Side-chain preferences of a minibinder against a Verrucomicrobiota carrier domain

The starting design is a 76-residue minibinder that lays its first and third helices against a mostly helical surface of its target, a carrier domain-containing protein from Verrucomicrobiota.

Target sequence: MPVSEDRKQEITKSLKRCSEETLAAALRFEETKNLDELDAIILGVLARDAANPRPDGVASVTDDMKLIEDIGMDSFGMIEVVMTAEEVLGLTIATEELSGIVTLGDLKKFLRSKFGASAS

Starting design: SLSPIDAEFVALSFEFARIFEQRFRGKYPESVELIAELLRLLEQVENSDDKAEQEELIEQIRAALRKLLQISYDNN

In silico complex, binder last:
Amino acid sequence: MPVSEDRKQEITKSLKRCSEETLAAALRFEETKNLDELDAIILGVLARDAANPRPDGVASVTDDMKLIEDIGMDSFGMIEVVMTAEEVLGLTIATEELSGIVTLGDLKKFLRSKFGASAS
Amino acid sequence: SLSPIDAEFVALSFEFARIFEQRFRGKYPESVELIAELLRLLEQVENSDDKAEQEELIEQIRAALRKLLQISYDNN
């Protein structure tokens, strides 16, 4: 399904300062809902929002790395990531759901679960 | 008193406010009142014993955080 121009502009605004690749992945996700796009979106937003980024950015991060301690997020960046994900992916993330998100893998699993990974 | 989960969110939000002021130091005049409101809401929720009041205050805190991020994105 084609992305409406209004929705495209909302996504583009929320992904300001992200790479063109991240924006493209988000627009493909909005059009196709292909969950394979989520990893690229997540990594692209983390690359923007890490306060203490690794020397190679997100190139060497793995799912078991902790967002704050290992990837270099701070409180500002964590709130940026959450609110960007809500806008770009059309989600609402409850406060209680945040406490379970410690690693990159936790974030990926959580976001995938919001799109009916266990739907019946 | 706040649940442990809500207390963590409140602590995160206090730290967000501190970092916002450190990075931007009044660069965005529209944020000055919004930061003051955020800090007041955070103090109110910490002092609240009413669950319904806490939930309402947390929603207002989330709204304030979102507005502050929009100010940052619009000017950055």

Hydrophobic side chains from both binder helices cover the target's Phe76, Ile79 and Met83. Around this patch, binder arginines pair with the target's Asp74 and Glu86, and the beginning of helix 1 rests on the target's stretch from Thr95 to Ser99. All structures and binding effects here are calculated, and only experiments could confirm them.

The first design combines F20V in helix 1 with Q70R in helix 3. The binder's Phe20 lies against the target's Phe76, while its Gln70 only grazes target Lys13. Predicted binding is essentially unchanged, and neither mutation is kept. Val20 still reaches Phe76 and Arg70 gains a salt bridge to target Glu87, but binder Phe24 loses touch with Phe76, so gains and losses may cancel.

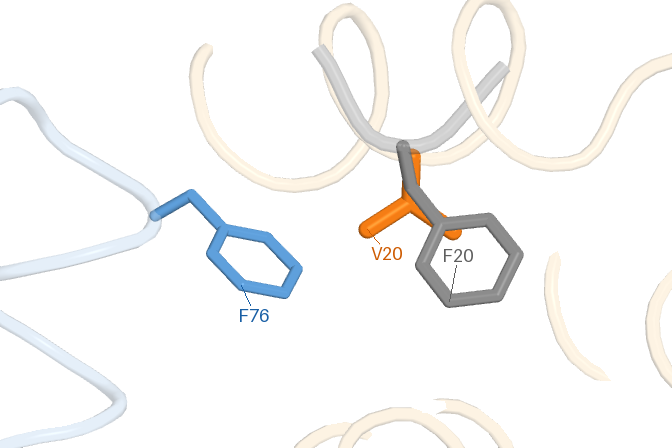
F20V beside target Phe76, with the old side chain in gray, the new one in orange and the target in blue. Here and below, any dashes link polar atoms that lie close in one sampled model; the text counts only contacts that most of the models share.

F9M and R23H change opposite ends of helix 1, where Phe9 rests on the target's Thr95 and Leu98, and Arg23 pairs with target Asp74 and leans on Phe76. Together they are predicted to diminish binding greatly. The model finds no reliable placement for this binder, and the loss cannot be assigned to either mutation.

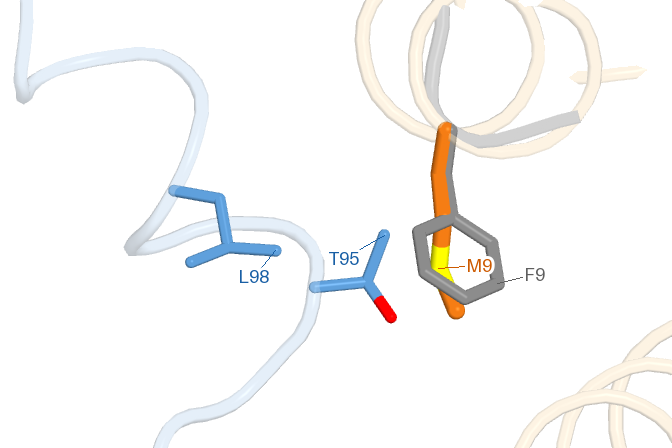
F9M overlaid on the earlier design's pose, with target Thr95 and Leu98.

F16W replaces a mid-helix ring that sits against the target's Phe76 and Ile79. Predicted binding is sharply reduced relative to the start. The binding mode becomes uncertain, perhaps because the larger indole does not fit the space that phenylalanine occupies.

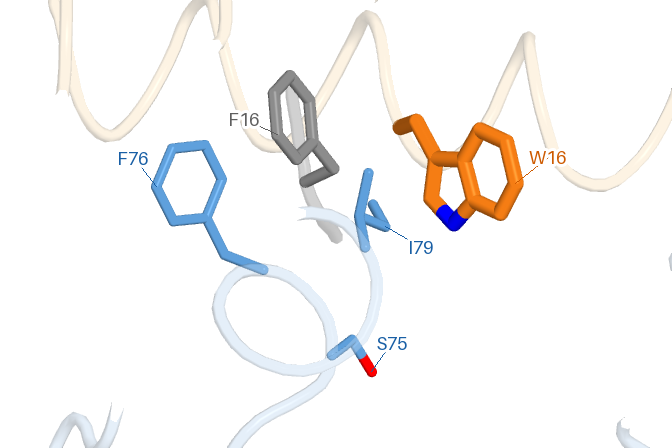
F16W with target Ser75, Phe76 and Ile79.

F9V, on its own, alters the binder's contact with target Thr95 and Leu98. It is predicted to destabilize the starting complex severely. No dependable pose emerges, but a short, beta-branched valine plausibly falls short of the surface the ring covers, and it suits a helix less well.

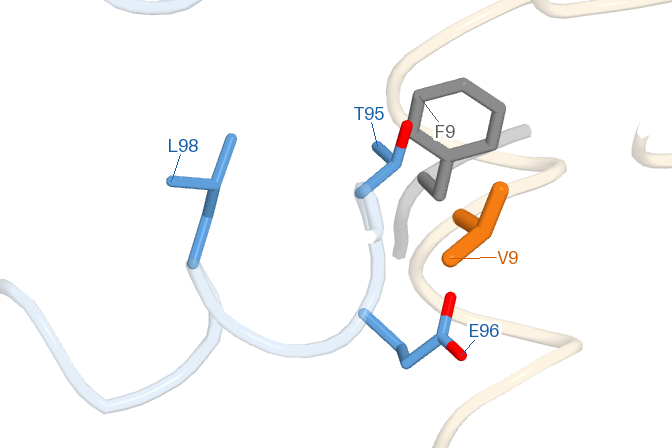
F9V with target Thr95, Glu96 and Leu98.

In helix 3, L65G replaces a leucine that nestles against the target's Ile79 and Met83. Predicted binding falls far below that of the start, and the binder's position is unresolved. Glycine probably leaves a hole over the hydrophobic patch and loosens the helix as well.

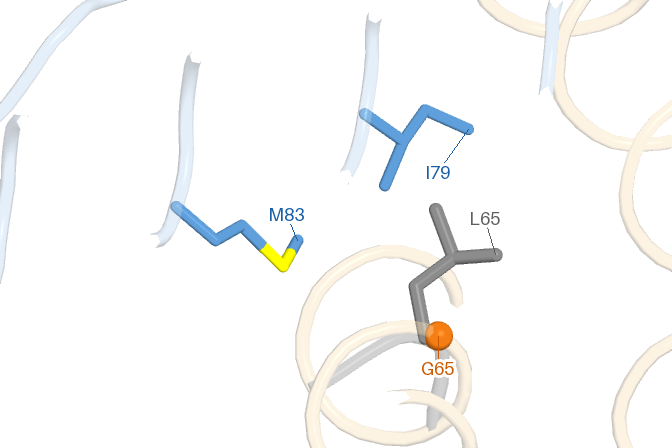
L65G overlaid on the earlier design's pose, with target Ile79 and Met83.

L12K changes a helix 1 leucine that touches the target's Ser75 and Ile79. The mutation is predicted to diminish binding, so the start remains the best design so far. The new contacts cannot be modelled with confidence, though a charge partly buried beside Ile79 would likely be costly.

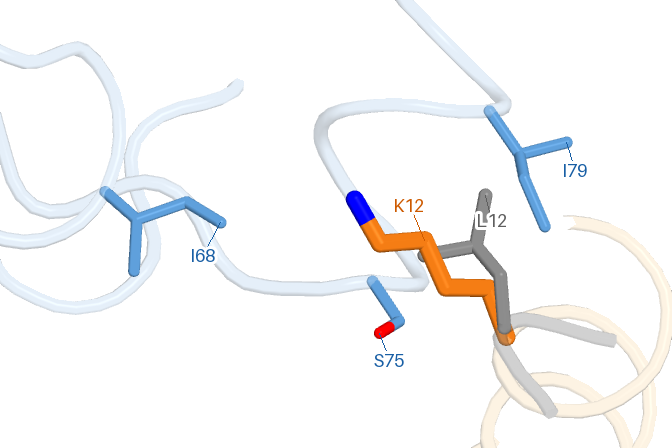
L12K with target Ile68, Ser75 and Ile79.

Y73R lies near the end of helix 3. Tyr73 rests against the target's Arg48, hydrogen-bonds to Arg48, Glu80 and Thr84, and has a backbone hydrogen bond with target Lys16. Predicted binding is greatly improved, and this becomes the best design so far, on which the following designs build. Arg73 keeps the bonds to Lys16 and Thr84 and forms salt bridges with target Glu80 and Glu87. Matching these acids appears to outweigh having the positive Arg48 nearby.

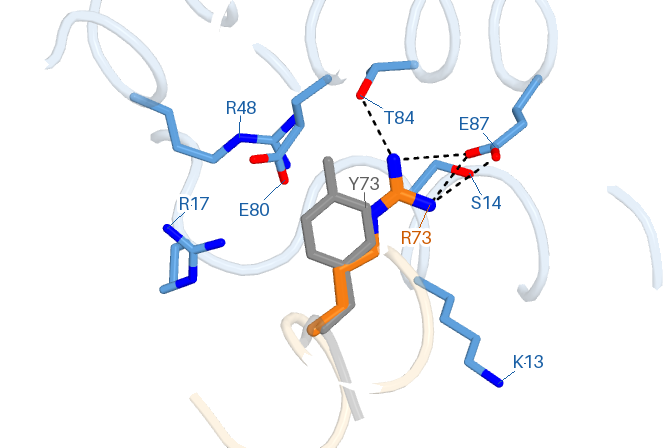
Y73R with target Arg48, Glu80, Thr84 and Glu87.

With Arg73 in place, F16P changes the binder ring that covers target Phe76 and Ile79. This is predicted to destabilize the complex strongly. Pro16 touches both residues and target Ser75, but binder Leu12 parts from Ile79 and binder Asp6 loses a hydrogen bond to target Thr95. Proline probably distorts helix 1 while filling less space.

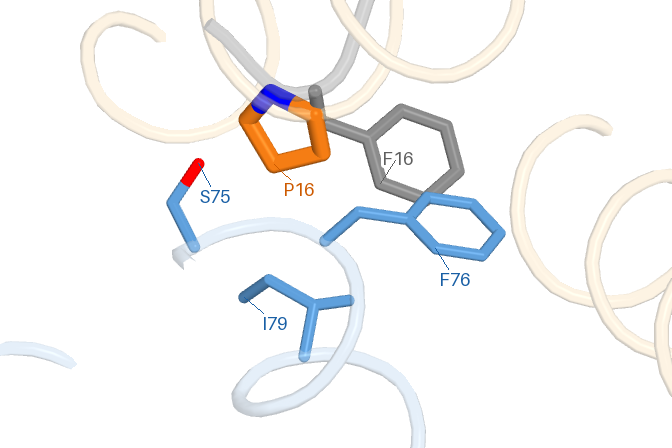
F16P with target Ser75, Phe76 and Ile79.

The next design pairs R23P with R62H. The binder's Arg23 contacts target Asp74 and Phe76, while its Arg62, in helix 3, makes a salt bridge with target Glu86 and a hydrogen bond to the backbone of Ile93. Predicted binding drops steeply, with no trustworthy pose. A disrupted helix or lost charge pairs could be responsible.

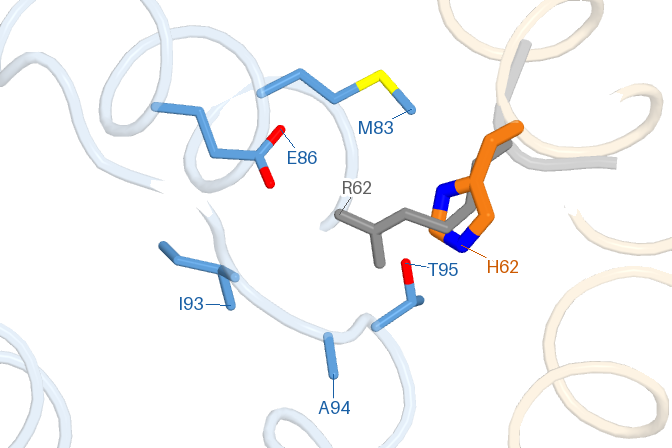
R62H with target Met83, Glu86 and Ile93.

F16I puts a branched aliphatic side chain where the binder's phenylalanine meets target Phe76 and Ile79. Compared with the Y73R design, predicted binding is reduced. Ile16 retains both partners, while contacts shift at the edges of the interface. It may cover the patch less fully than a flat ring does.

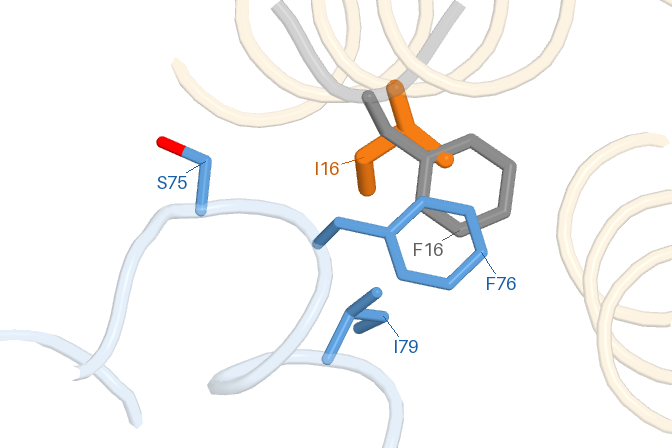
F16I with target Ser75, Phe76 and Ile79.

F20D and R62W come together, replacing a binder ring on target Phe76 and the arginine that engages target Glu86 and Ile93. The pair is predicted to diminish binding severely, and the binder cannot be placed reliably. An acid beside the hydrophobic patch and a bulky indole at a polar site are both possible causes.

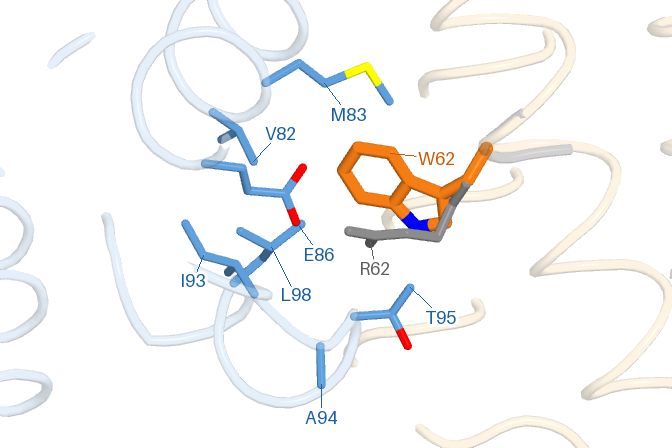
R62W overlaid on the earlier design's pose, with target Met83, Glu86, Ile93 and Thr95.

F16L substitutes leucine for the binder ring facing target Phe76 and Ile79. Predicted binding is greatly reduced. Leu16 still touches both, but the binder's Glu15 and Ile19 lose contact with the target's Ser75 and Asp74, respectively. Taken with tryptophan, proline and isoleucine, this suggests that the site depends on phenylalanine's particular size and shape.

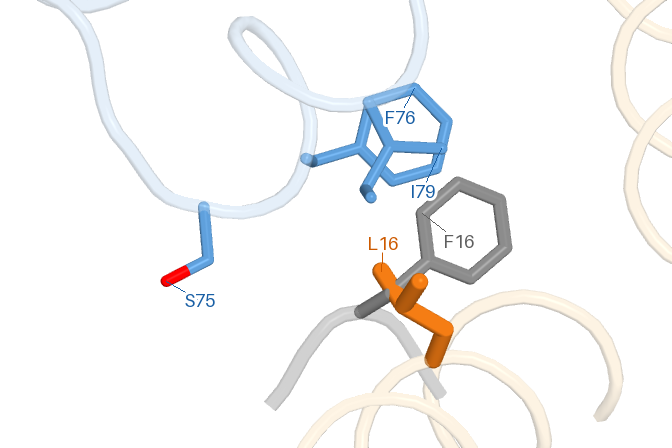
F16L with target Ser75, Phe76 and Ile79.

R23L and R62M exchange the arginines paired with target Asp74 and Glu86 for nonpolar residues. The combination is predicted to destabilize the complex by a large margin, leaving no clear binding mode. Both replacements suit helices, so lost polar contacts are a likelier cause, though each mutation's share is unknown.

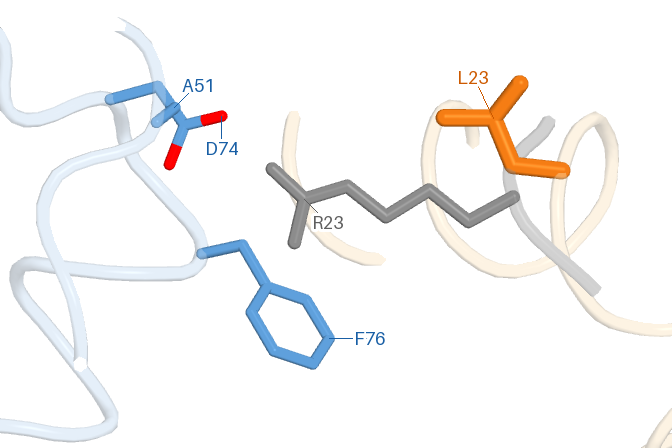
R23L overlaid on the earlier design's pose, with target Ala51, Asp74 and Phe76.

R62K alone changes the positive group that reaches target Glu86 and the Ile93 backbone. Predicted binding is reduced. Lys62 keeps the Ile93 hydrogen bond and lies against target Met83, but the salt bridge is gone, as is the backbone bond between binder Arg73 and target Lys16. These shifts may matter together, without the salt bridge being decisive.

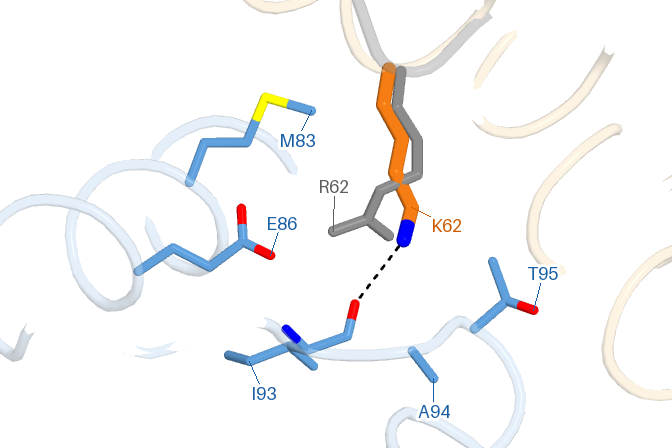
R62K with target Met83, Glu86 and Ile93.

Another design joins F24W, at a helix 1 ring that touches target Phe76 in the starting complex, with R62G, at the arginine bound to target Glu86 and Ile93. Predicted binding stays about level, and the Y73R design remains the best so far. Trp24 lies on Phe76, Gly62 hardly reaches target Thr95, and binder Ile5 and Leu12 gain backbone hydrogen bonds with target Ser99 and Ser75. The larger ring or the resettled helix may compensate, so Arg62 appears dispensable in this setting.

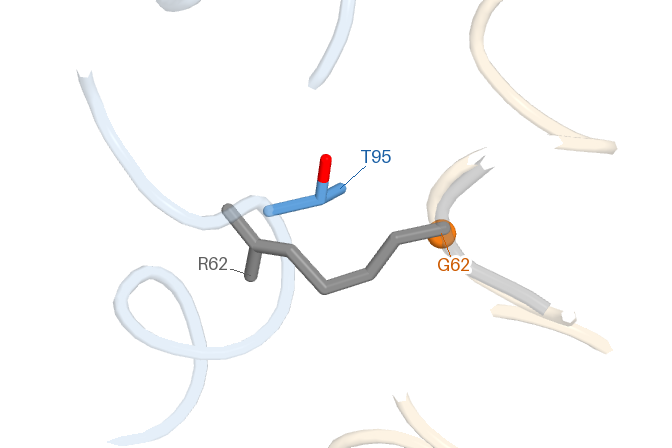
R62G near target Thr95, with the old binder overlaid on the new pose.

L12M changes the binder leucine lying against target Ser75 and Ile79. It is predicted to boost binding and is carried forward with Y73R. Met12 has the same partners, so the contacts alone do not explain the gain. A flexible chain that, unlike lysine, is uncharged may simply fit more snugly.

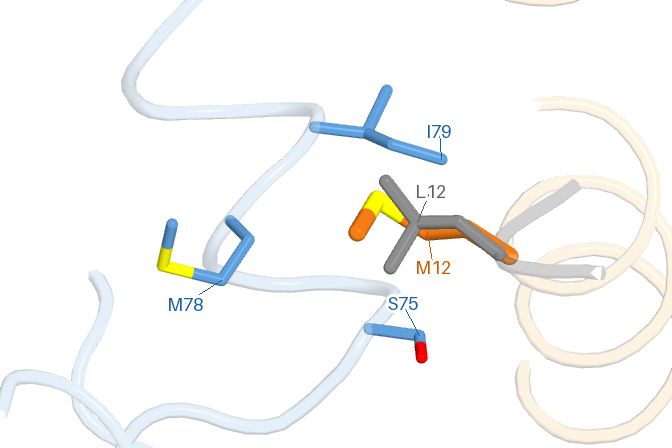
L12M with target Ser75, Met78 and Ile79.

R73H replaces the binder arginine that bridges target Glu80 and Glu87 and hydrogen-bonds to Thr84. Against the best design so far, predicted binding is reduced. His73 keeps the backbone bond with target Lys16 and hydrogen-bonds to Glu80, but loses the salt bridges and the Thr84 bond. Like tyrosine, it probably lacks the charge that this acidic site rewards.

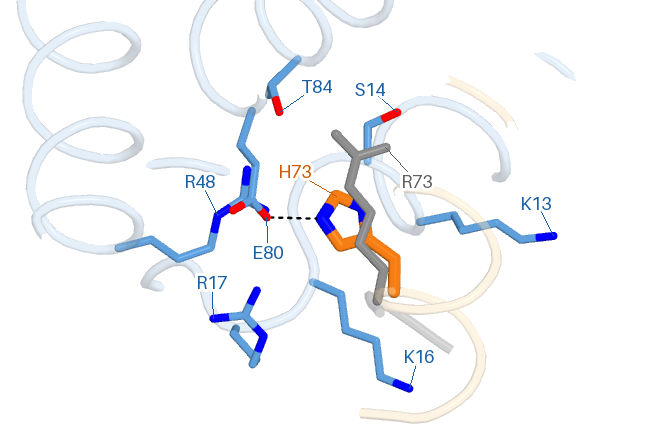
R73H with target Lys16, Arg48, Glu80 and Thr84.

D6I and E15D both fall in helix 1, where Asp6 now only brushes target Thr95 and Glu15 rests on target Ser75. The pair is predicted to stabilize the complex, and both are kept. Ile6 settles against target Thr95 and Glu96, while Asp15 adds a hydrogen bond to Ser75. Added packing, removal of an acid near Glu96 and the new bond could all help, but neither mutation is tested alone.

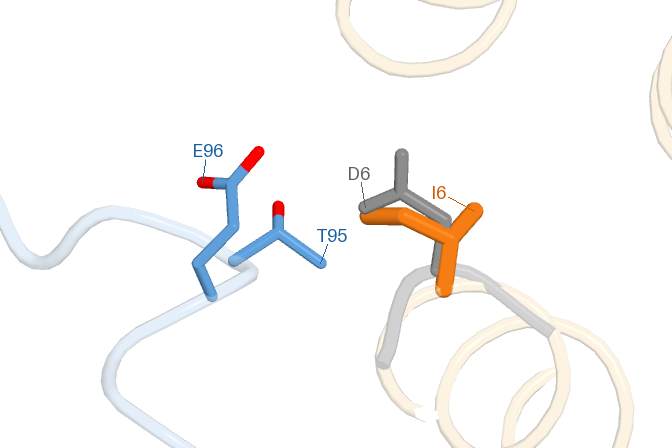
D6I with target Thr95 and Glu96.

The best design overall carries D6I, L12M, E15D and Y73R. Its interface is modelled with confidence, and its predicted binding is greatly improved over the start.

Final design: SLSPIIAEFVAMSFDFARIFEQRFRGKYPESVELIAELLRLLEQVENSDDKAEQEELIEQIRAALRKLLQISRDNN

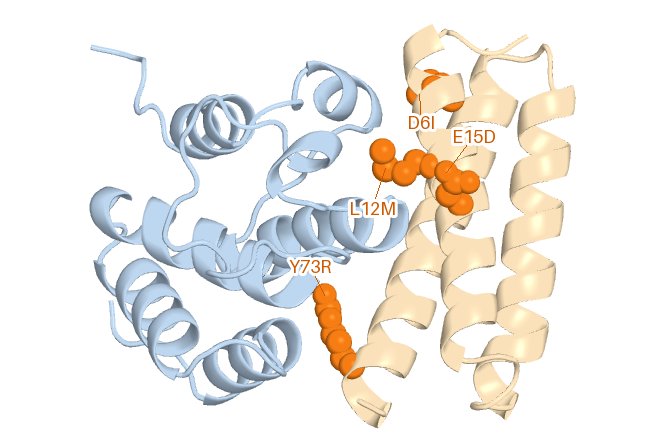
The final complex, with the target in pale blue, the binder in pale orange and the side chains that differ from the start as orange spheres.

The predictions favor a closely fitted hydrophobic center over the target's Phe76, Ile79 and Met83, supplied by the binder's Phe16, Met12, Leu65 and Leu69, with binder Phe9 reaching across to target Thr95 and Leu98. At the rim they favor arginine at binder position 73, facing target Glu80 and Glu87, and the combination of binder Ile6 and Asp15. The binder's Arg23, Arg62 and Arg66 meet further target acids, although Arg23 is never varied alone, Arg66 is untested, and Arg62 can give way to glycine when Trp24 accompanies it. On the binder, the predictions argue against larger, aliphatic or helix-breaking replacements for Phe16, valine at position 9, lysine at 12 or 62, glycine at 65, and removing Arg23 and Arg62 together.